Substitutions in a minibinder against ParE

The target was the plasmid stabilization system protein ParE, from Bacillota.

Target sequence: MSNSYKIVYYPVATEDIIGILDYISIDDPPVAYKLIDKINVSISSLALFLYKGTIPRDFYLNSKGYRMLIIDSYIVFYLVNDSSRIIEIMRVVSSRQNYKTFL

Starting minibinder: SREERIAQLKAQIVEMTRESVLHMVEAHYYSAAADLGGNPEENAKIARENAKLNQEALAIRQKLIDQLDAAQ

Predicted complex (target, then binder):
């Protein structure tokens, strides 16, 4: 049996991505579909490189085990659940936001 | 009119962008789900190919918009 990690999305993370791309695709469709491709490649890489994302300096986020995968100006917050072998995609936010308020 | 056709193409791109995100999420889910009926690896491959085809269709629509703009 393969021991590879599963990648799952919390529904709010999917909504985060759609909202970002809705905004971009209205005015700049080429930028939107390049970003979809970058998101796909970067998140897929986590199955091989579980801890590729950086550790947040914020003590609260660090204590919960969050990691940050940076994609252009966006941050993918994810958790590695070793016991269930799942990578949980929790949120996708702009690096300019105060993202502590909704994590 | 030209403007109406461009607006229709842009609306299609927005909807297909949403579909591309959903196909990406599906592809990751199927790759992980060992107990899905049928063939999980084949389902994941189908989802990835659907996402790729959708991205190609988006590019075609942008090319058509560019051509319509250039024809003025």
């Amino acid at each position: 049996m393969s021991n590879s990690y599963k990648i799952v999305y919390y529904p709010v993370a999917t909504e985060d991505i759609i909202g970002i791309l809705d905004y971009i695709s209205i005015d700049d469709p080429p930028v939107a579909y390049k970003l979809i491709d970058k998101i796909n490649v970067s998140i897929s890489s986590l199955a091989l490189f579980l801890y590729k994302g950086t550790i947040p300096r914020d003590f609260y986020l660090n204590s919960k085990g969050y990691r940050m995968l940076i994609i252009d100006s966006y941050i993918v917050f994810y958790l590695v659940n070793d016991s269930s072998r799942i990578i949980e995609i929790m949120r996708v936010v702009s690096s300019r936001q105060n993202y502590k308020t909704f994590l | 009119s030209r403007e109406e056709r461009i607006a229709q193409l842009k609306a299609q791109i927005v909807e297909m962008t949403r579909e591309s995100v959903l196909h990406m999420v599906e592809a990751h889910y199927y790759s992980a789900a060992a107990d899905l009926g049928g063939n999980p690896e084949e389902n994941a491959k189908i989802a990835r190919e659907n996402a790729k085809l959708n991205q190609e269709a988006l590019a075609i629509r942008q090319k058509l918009i560019d051509q319509l703009d250039a024809a003025q």

Every structure and binding outcome described here was predicted by computation, and none was measured in an experiment.

1. The first candidate carried H28->N, in helix 1 of the binder. The starting design could not be placed reliably on ParE, so the histidine had no assignable partners. The H28->N form was predicted to grip the target less tightly. Its placement was also uncertain, leaving no contacts to explain the cost of exchanging an imidazole ring for a smaller amide.

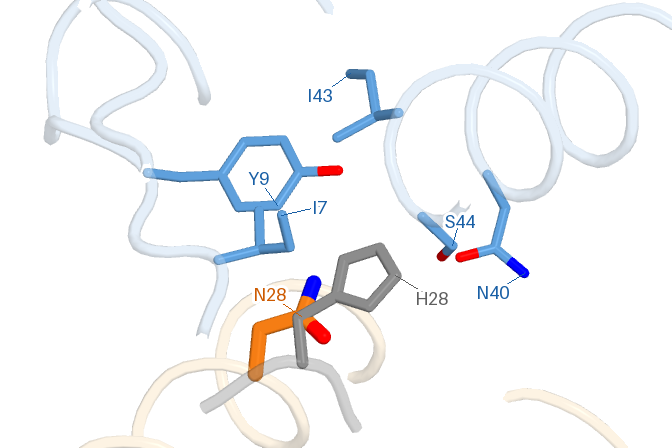
H28->N with target I7, Y9, N40, I43 and S44, showing the old side chain in gray, the new one in orange and target residues in blue. Dashes in these pictures mark polar contacts in a single prediction; some don't hold up in repeat predictions, and the text doesn't count them.

2. S20->R replaced a small helix 1 serine, its contacts unknown, with a long, positively charged side chain. With arginine present, the binder's predicted hold loosened. No dependable pose emerged, so I could not tell whether bulk or charge was responsible.

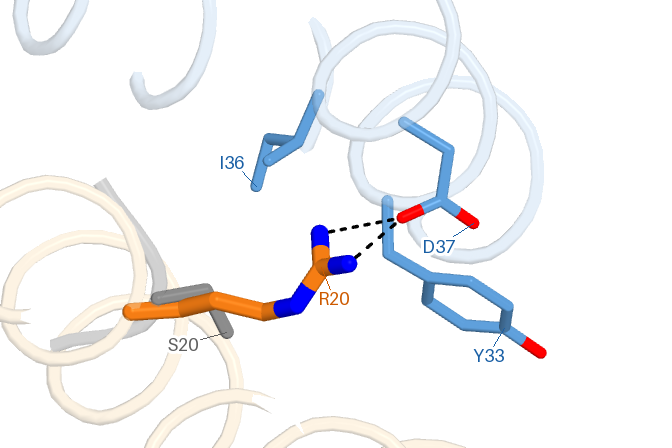
S20->R with target Y33, I36 and D37.

3. T17->E put a carboxylate about one turn earlier, at a threonine with no established partners. Introducing it lowered the computed affinity relative to the starting design. The complex remained ill defined, though the added charge and the loss of a compact, branched side chain were both possible causes.

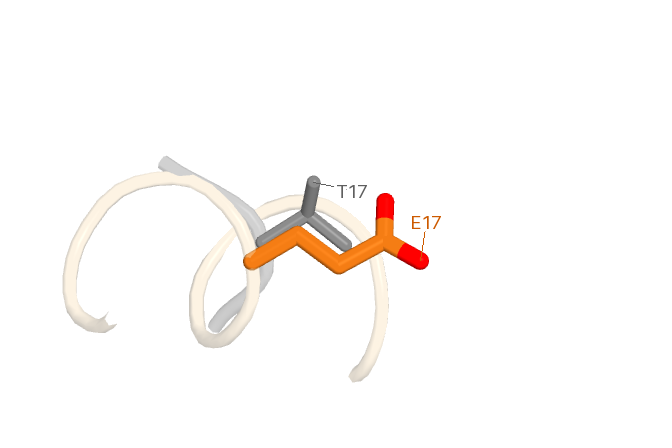
T17->E, with the old binder laid onto the new pose and no target residue near enough to draw.

4. H28->E returned to the unplaced histidine, this time with a flexible, acidic replacement. In the calculations, it appeared to compromise binding. Glutamate, like asparagine, could hydrogen bond but lacked a ring, a possible common cause that the uncertain pose could not confirm.

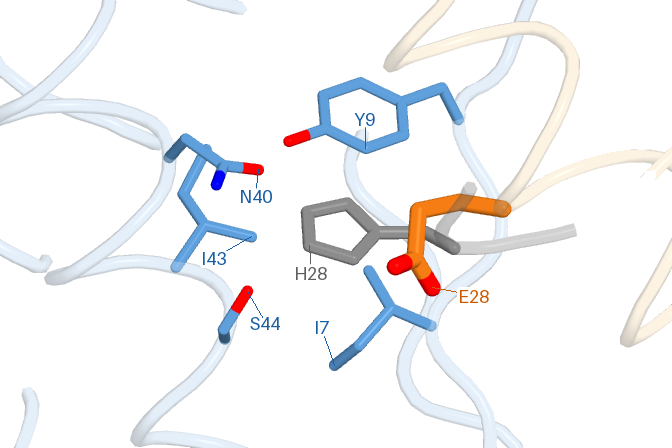
H28->E with target I7, Y9, N40, I43 and S44.

5. I13->V shortened a helix 1 isoleucine of undetermined contacts by one carbon, keeping it branched and hydrophobic. Of the two designs, the better predicted binder was the incumbent, still the starting sequence. Side-chain reach may have mattered, although the candidate had no reliable interface to inspect.

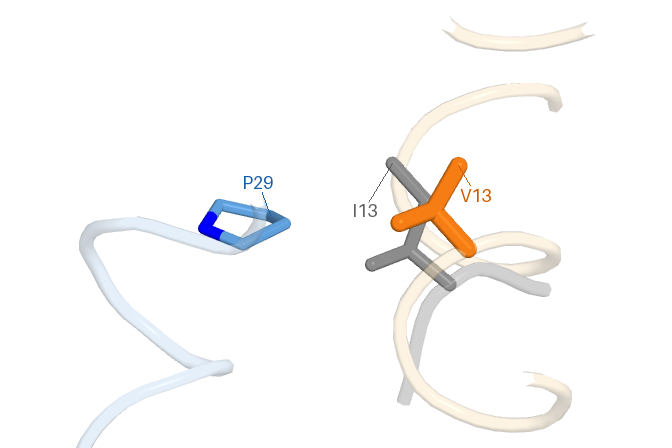
I13->V with target P29.

6. I13->S exchanged the same isoleucine for a small, polar residue. This form was expected to grip ParE less tightly than the incumbent. It too lacked a settled pose, but serine and valine together suggested that the position benefited from hydrophobic bulk.

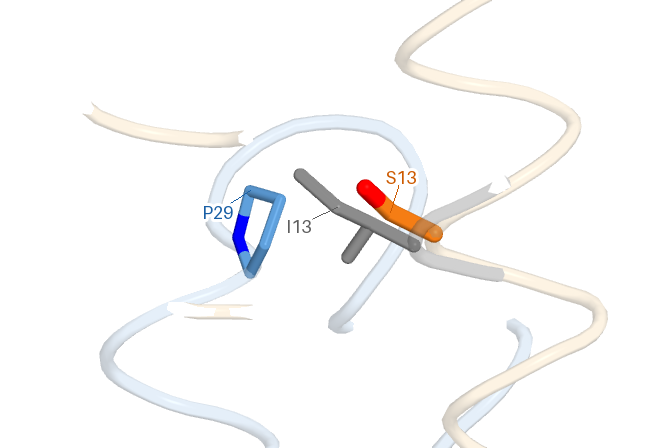
I13->S with target P29.

7. L22->V made a helix 1 leucine, whose partners were unknown, shorter and branched closer to the backbone. With valine present, the modelled hold stayed about the same, and the incumbent was kept. The docking was still unresolved, and either aliphatic side chain seemed acceptable here.

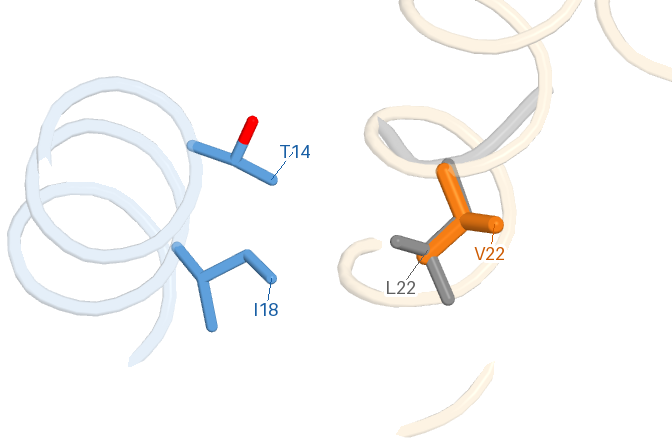
L22->V with target T14 and I18.

8. H28->D tried a short acidic residue in place of the histidine, whose contacts remained undefined. Introducing aspartate lowered the predicted affinity. There was again no trustworthy pose, but since neutral asparagine had also lost ground, negative charge alone was unlikely to explain the pattern at this position.

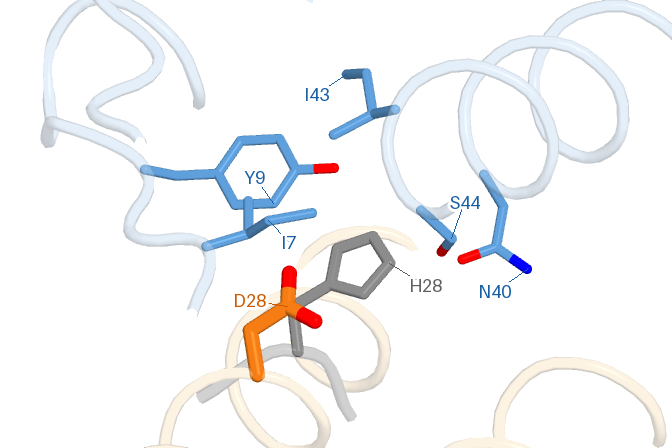
H28->D with target I7, Y9, N40, I43 and S44.

9. T17->K replaced the unplaced threonine with a long side chain ending in a positive charge. By the run's predictions, the substitution appeared to weaken binding. No contacts could be assigned to the lysine. With both signs of charge now disfavored, I inferred a preference for something compact and neutral.

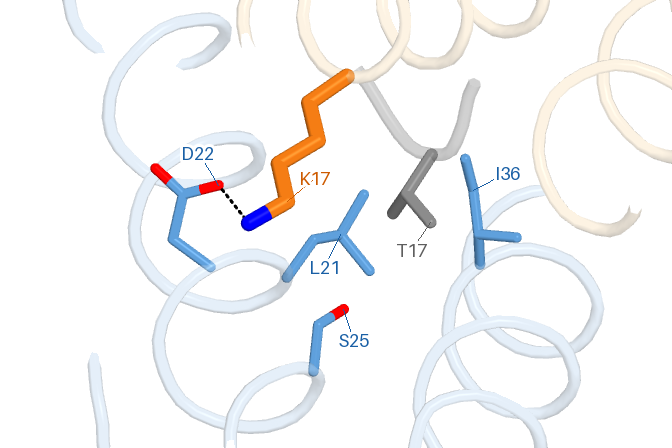
T17->K with target L21, D22, S25 and I36.

10. V21->N exchanged a helix 1 valine, also without known partners, for an amide of broadly similar size. Between incumbent and candidate, the prediction favored the incumbent. The loss of nonpolar surface or asparagine's poor fit to a helix might have accounted for this, but the pose was too uncertain to say.

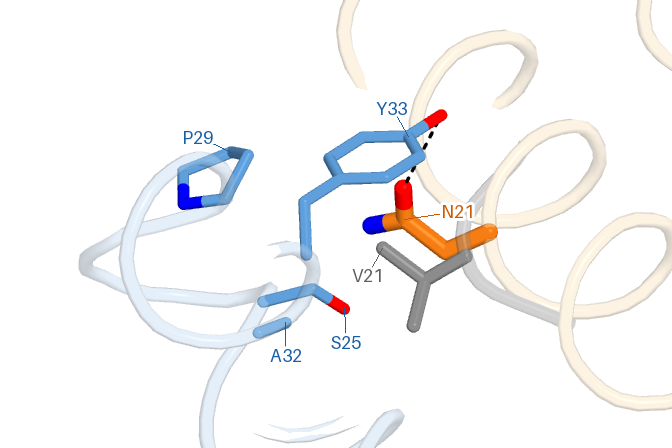
V21->N with target S25, P29, A32 and Y33, the old binder laid onto the new pose.

11. S20->H put an imidazole ring in place of the serine hydroxyl, for which no partner had been established. The S20->H form gripped less tightly in the model. It found no definite placement, though the results for histidine and arginine were both consistent with a position that preferred a small residue.

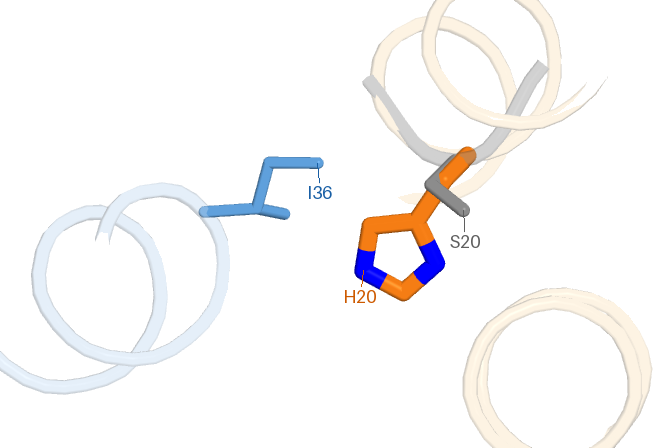
S20->H with target I36.

12. H23->F replaced another helix 1 histidine, its contacts undefined, with a nonpolar aromatic ring. With phenylalanine present, the predicted hold tightened, and this candidate became the incumbent. The binder could now be placed on ParE, yet F23 made no persistent contact with it. Direct contacts therefore did not explain the gain, and I suspected that the ring helped organize the binder's own helices.

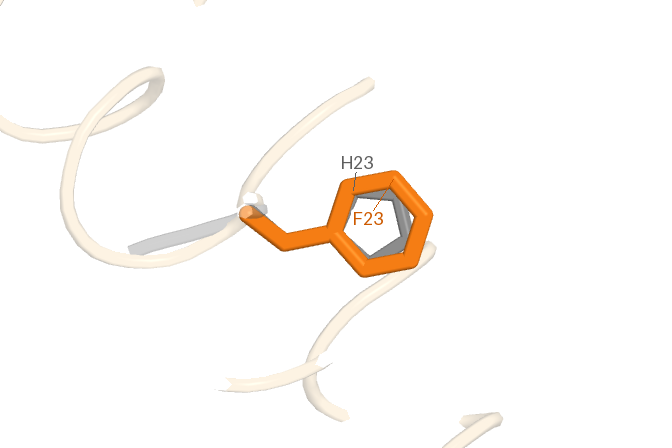
H23->F, with no target residue close enough to be drawn.

13. H28->N was tried again, now on the design carrying F23. Here binder H28 lay against target I7, Y9, N40 and I43, and hydrogen bonded to Y9, N40 and S44. Introducing asparagine sharply lowered the predicted affinity. The defined pose was lost as well. Histidine had bridged a strand and a helix of ParE, and the smaller amide probably could not reproduce its combination of flat packing surface and polar reach.

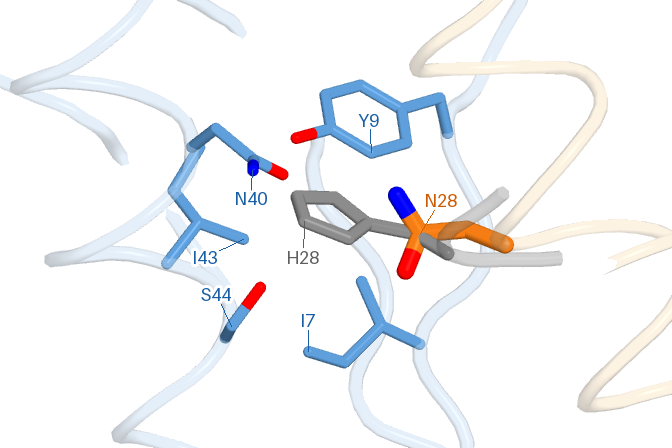
H28->N in the F23 background, with target I7, Y9, N40, I43 and S44.

14. H28->K placed lysine at that same site, where the ring had nestled among target I7, Y9, N40 and I43. In the calculations, it appeared to compromise binding severely. The binder again had no reliable placement. Lysine had ample length and could donate hydrogen bonds, so this result, alongside the other replacements, pointed toward the shape and bonding geometry of the imidazole itself.

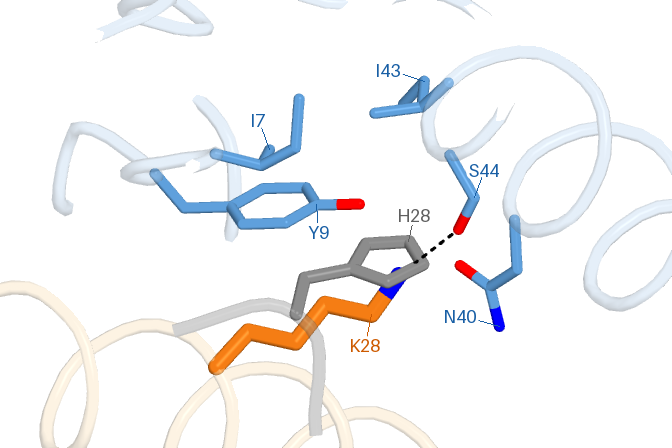
H28->K with target I7, Y9, N40, I43 and S44.

15. N50->Y put a large aromatic side chain on helix 2, at an asparagine that had no lasting contact with ParE. Of the two designs, the candidate was by far the better predicted binder, and it became the incumbent, carrying H23->F/N50->Y. Y50 made no consistent target contact either, but the pose shifted. Binder K10 gained contact with target P29, binder I13 moved from P29 to Y33, and binder V14 gave up I26 and gained L21, while binder T17 lost S25. The tyrosine probably acted indirectly, perhaps through packing within the binder that seated helix 1 better against the target's hydrophobic side chains.

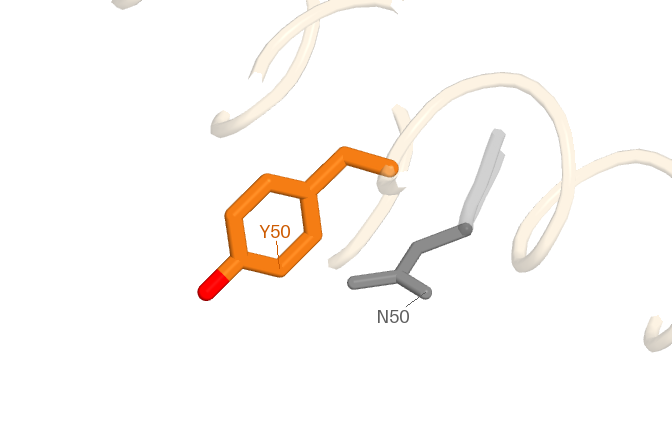
N50->Y, with the old binder laid onto the new pose and no target residue within drawing range.

16. R61->F changed a helix 2 arginine that rested against target Y33 and formed a salt bridge with target D37. The R61->F form was predicted to grip far less tightly. F61 touched target P29, A32, Y33 and I36, but the salt bridge was gone and the preceding contact changes were reversed. Binder I13, V14 and T17 returned to target P29, I26 and S25, respectively, and the contacts newly gained by K10, I13 and V14 disappeared. The charge pair had likely helped keep the binder in register, a role that wider hydrophobic contact did not fill.

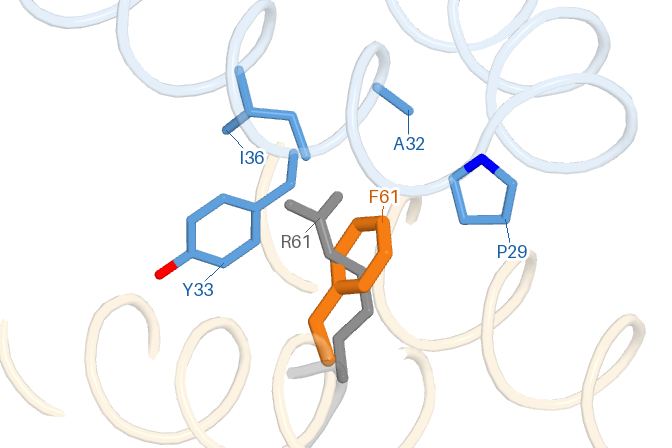
R61->F with target P29, A32, Y33 and I36, the old binder laid onto the new pose.

17. R18->V changed a helix 1 arginine that leaned on target I18 and formed a salt bridge with target D22. With valine present, the predicted hold was about the same, so the incumbent stayed. V18 kept the contact with target I18 and added L21, while binder L22 took over from binder V21 in touching target I18. The added nonpolar packing may have offset the lost salt bridge.

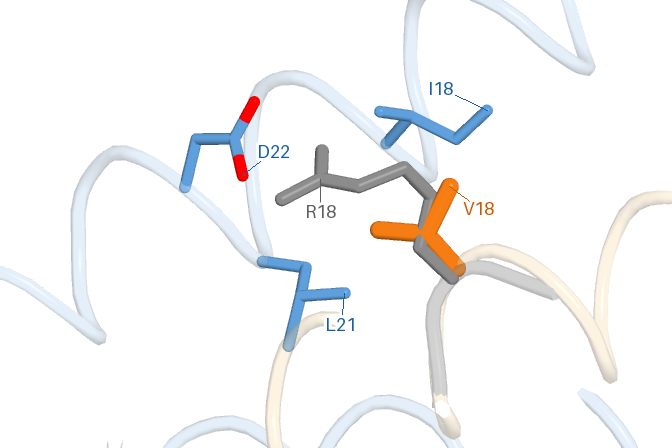
R18->V with target I18, L21 and D22.

The best design overall was H23->F/N50->Y, which had a confidently modelled interface and was predicted to bind far better than the starting design.

Final sequence: SREERIAQLKAQIVEMTRESVLFMVEAHYYSAAADLGGNPEENAKIAREYAKLNQEALAIRQKLIDQLDAAQ

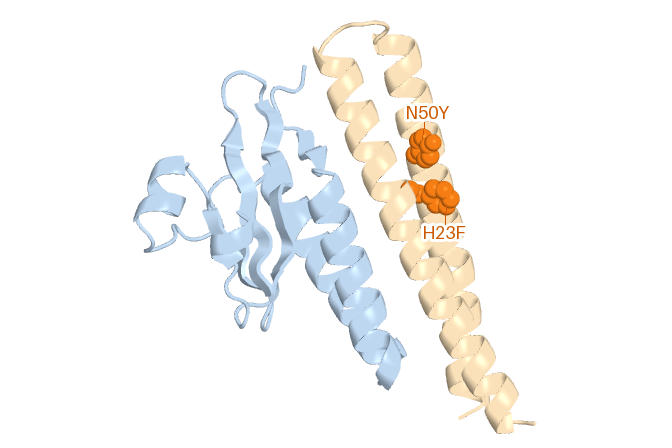
The whole final complex, with ParE in pale blue, the binder in pale orange and the substituted side chains F23 and Y50 as orange spheres.

Taken together, the predictions favored a binder that laid a largely nonpolar helical face along ParE. Binder K10 and V14 met target P29, V14 and T17 covered target L21, and I13 and T17 lay against target Y33, joined there by R61 and I65 from helix 2. Farther along, binder V21 touched target I17 and I18, while M24 and V25 gathered around target Y9. At the far end, binder S31 hydrogen bonded to target K6, D35 formed a salt bridge with that lysine, and L36 rested on target I86, although these last positions were never varied.

The clearest predicted preferences at the interface were for histidine at binder position 28 and arginine at 61. H28 outperformed every amide, acidic or basic replacement tried. It retained its packing against target I7 and Y9 in the final model, though its earlier hydrogen bonds did not persist. Exchanging R61, the partner of target D37, for an aromatic ring was very costly, whereas position 18 accepted either a salt-bridging arginine or a small hydrophobic residue.

More tentatively, since these comparisons lacked reliable poses, the predictions favored a full-sized hydrophobic side chain at binder position 13, a compact neutral one at 17, a small one at 20 and a nonpolar one at 21. They argued against trimming or adding charge to that face. They also favored phenylalanine at 23 and tyrosine at 50, which appeared to support the interface without steadily touching ParE themselves.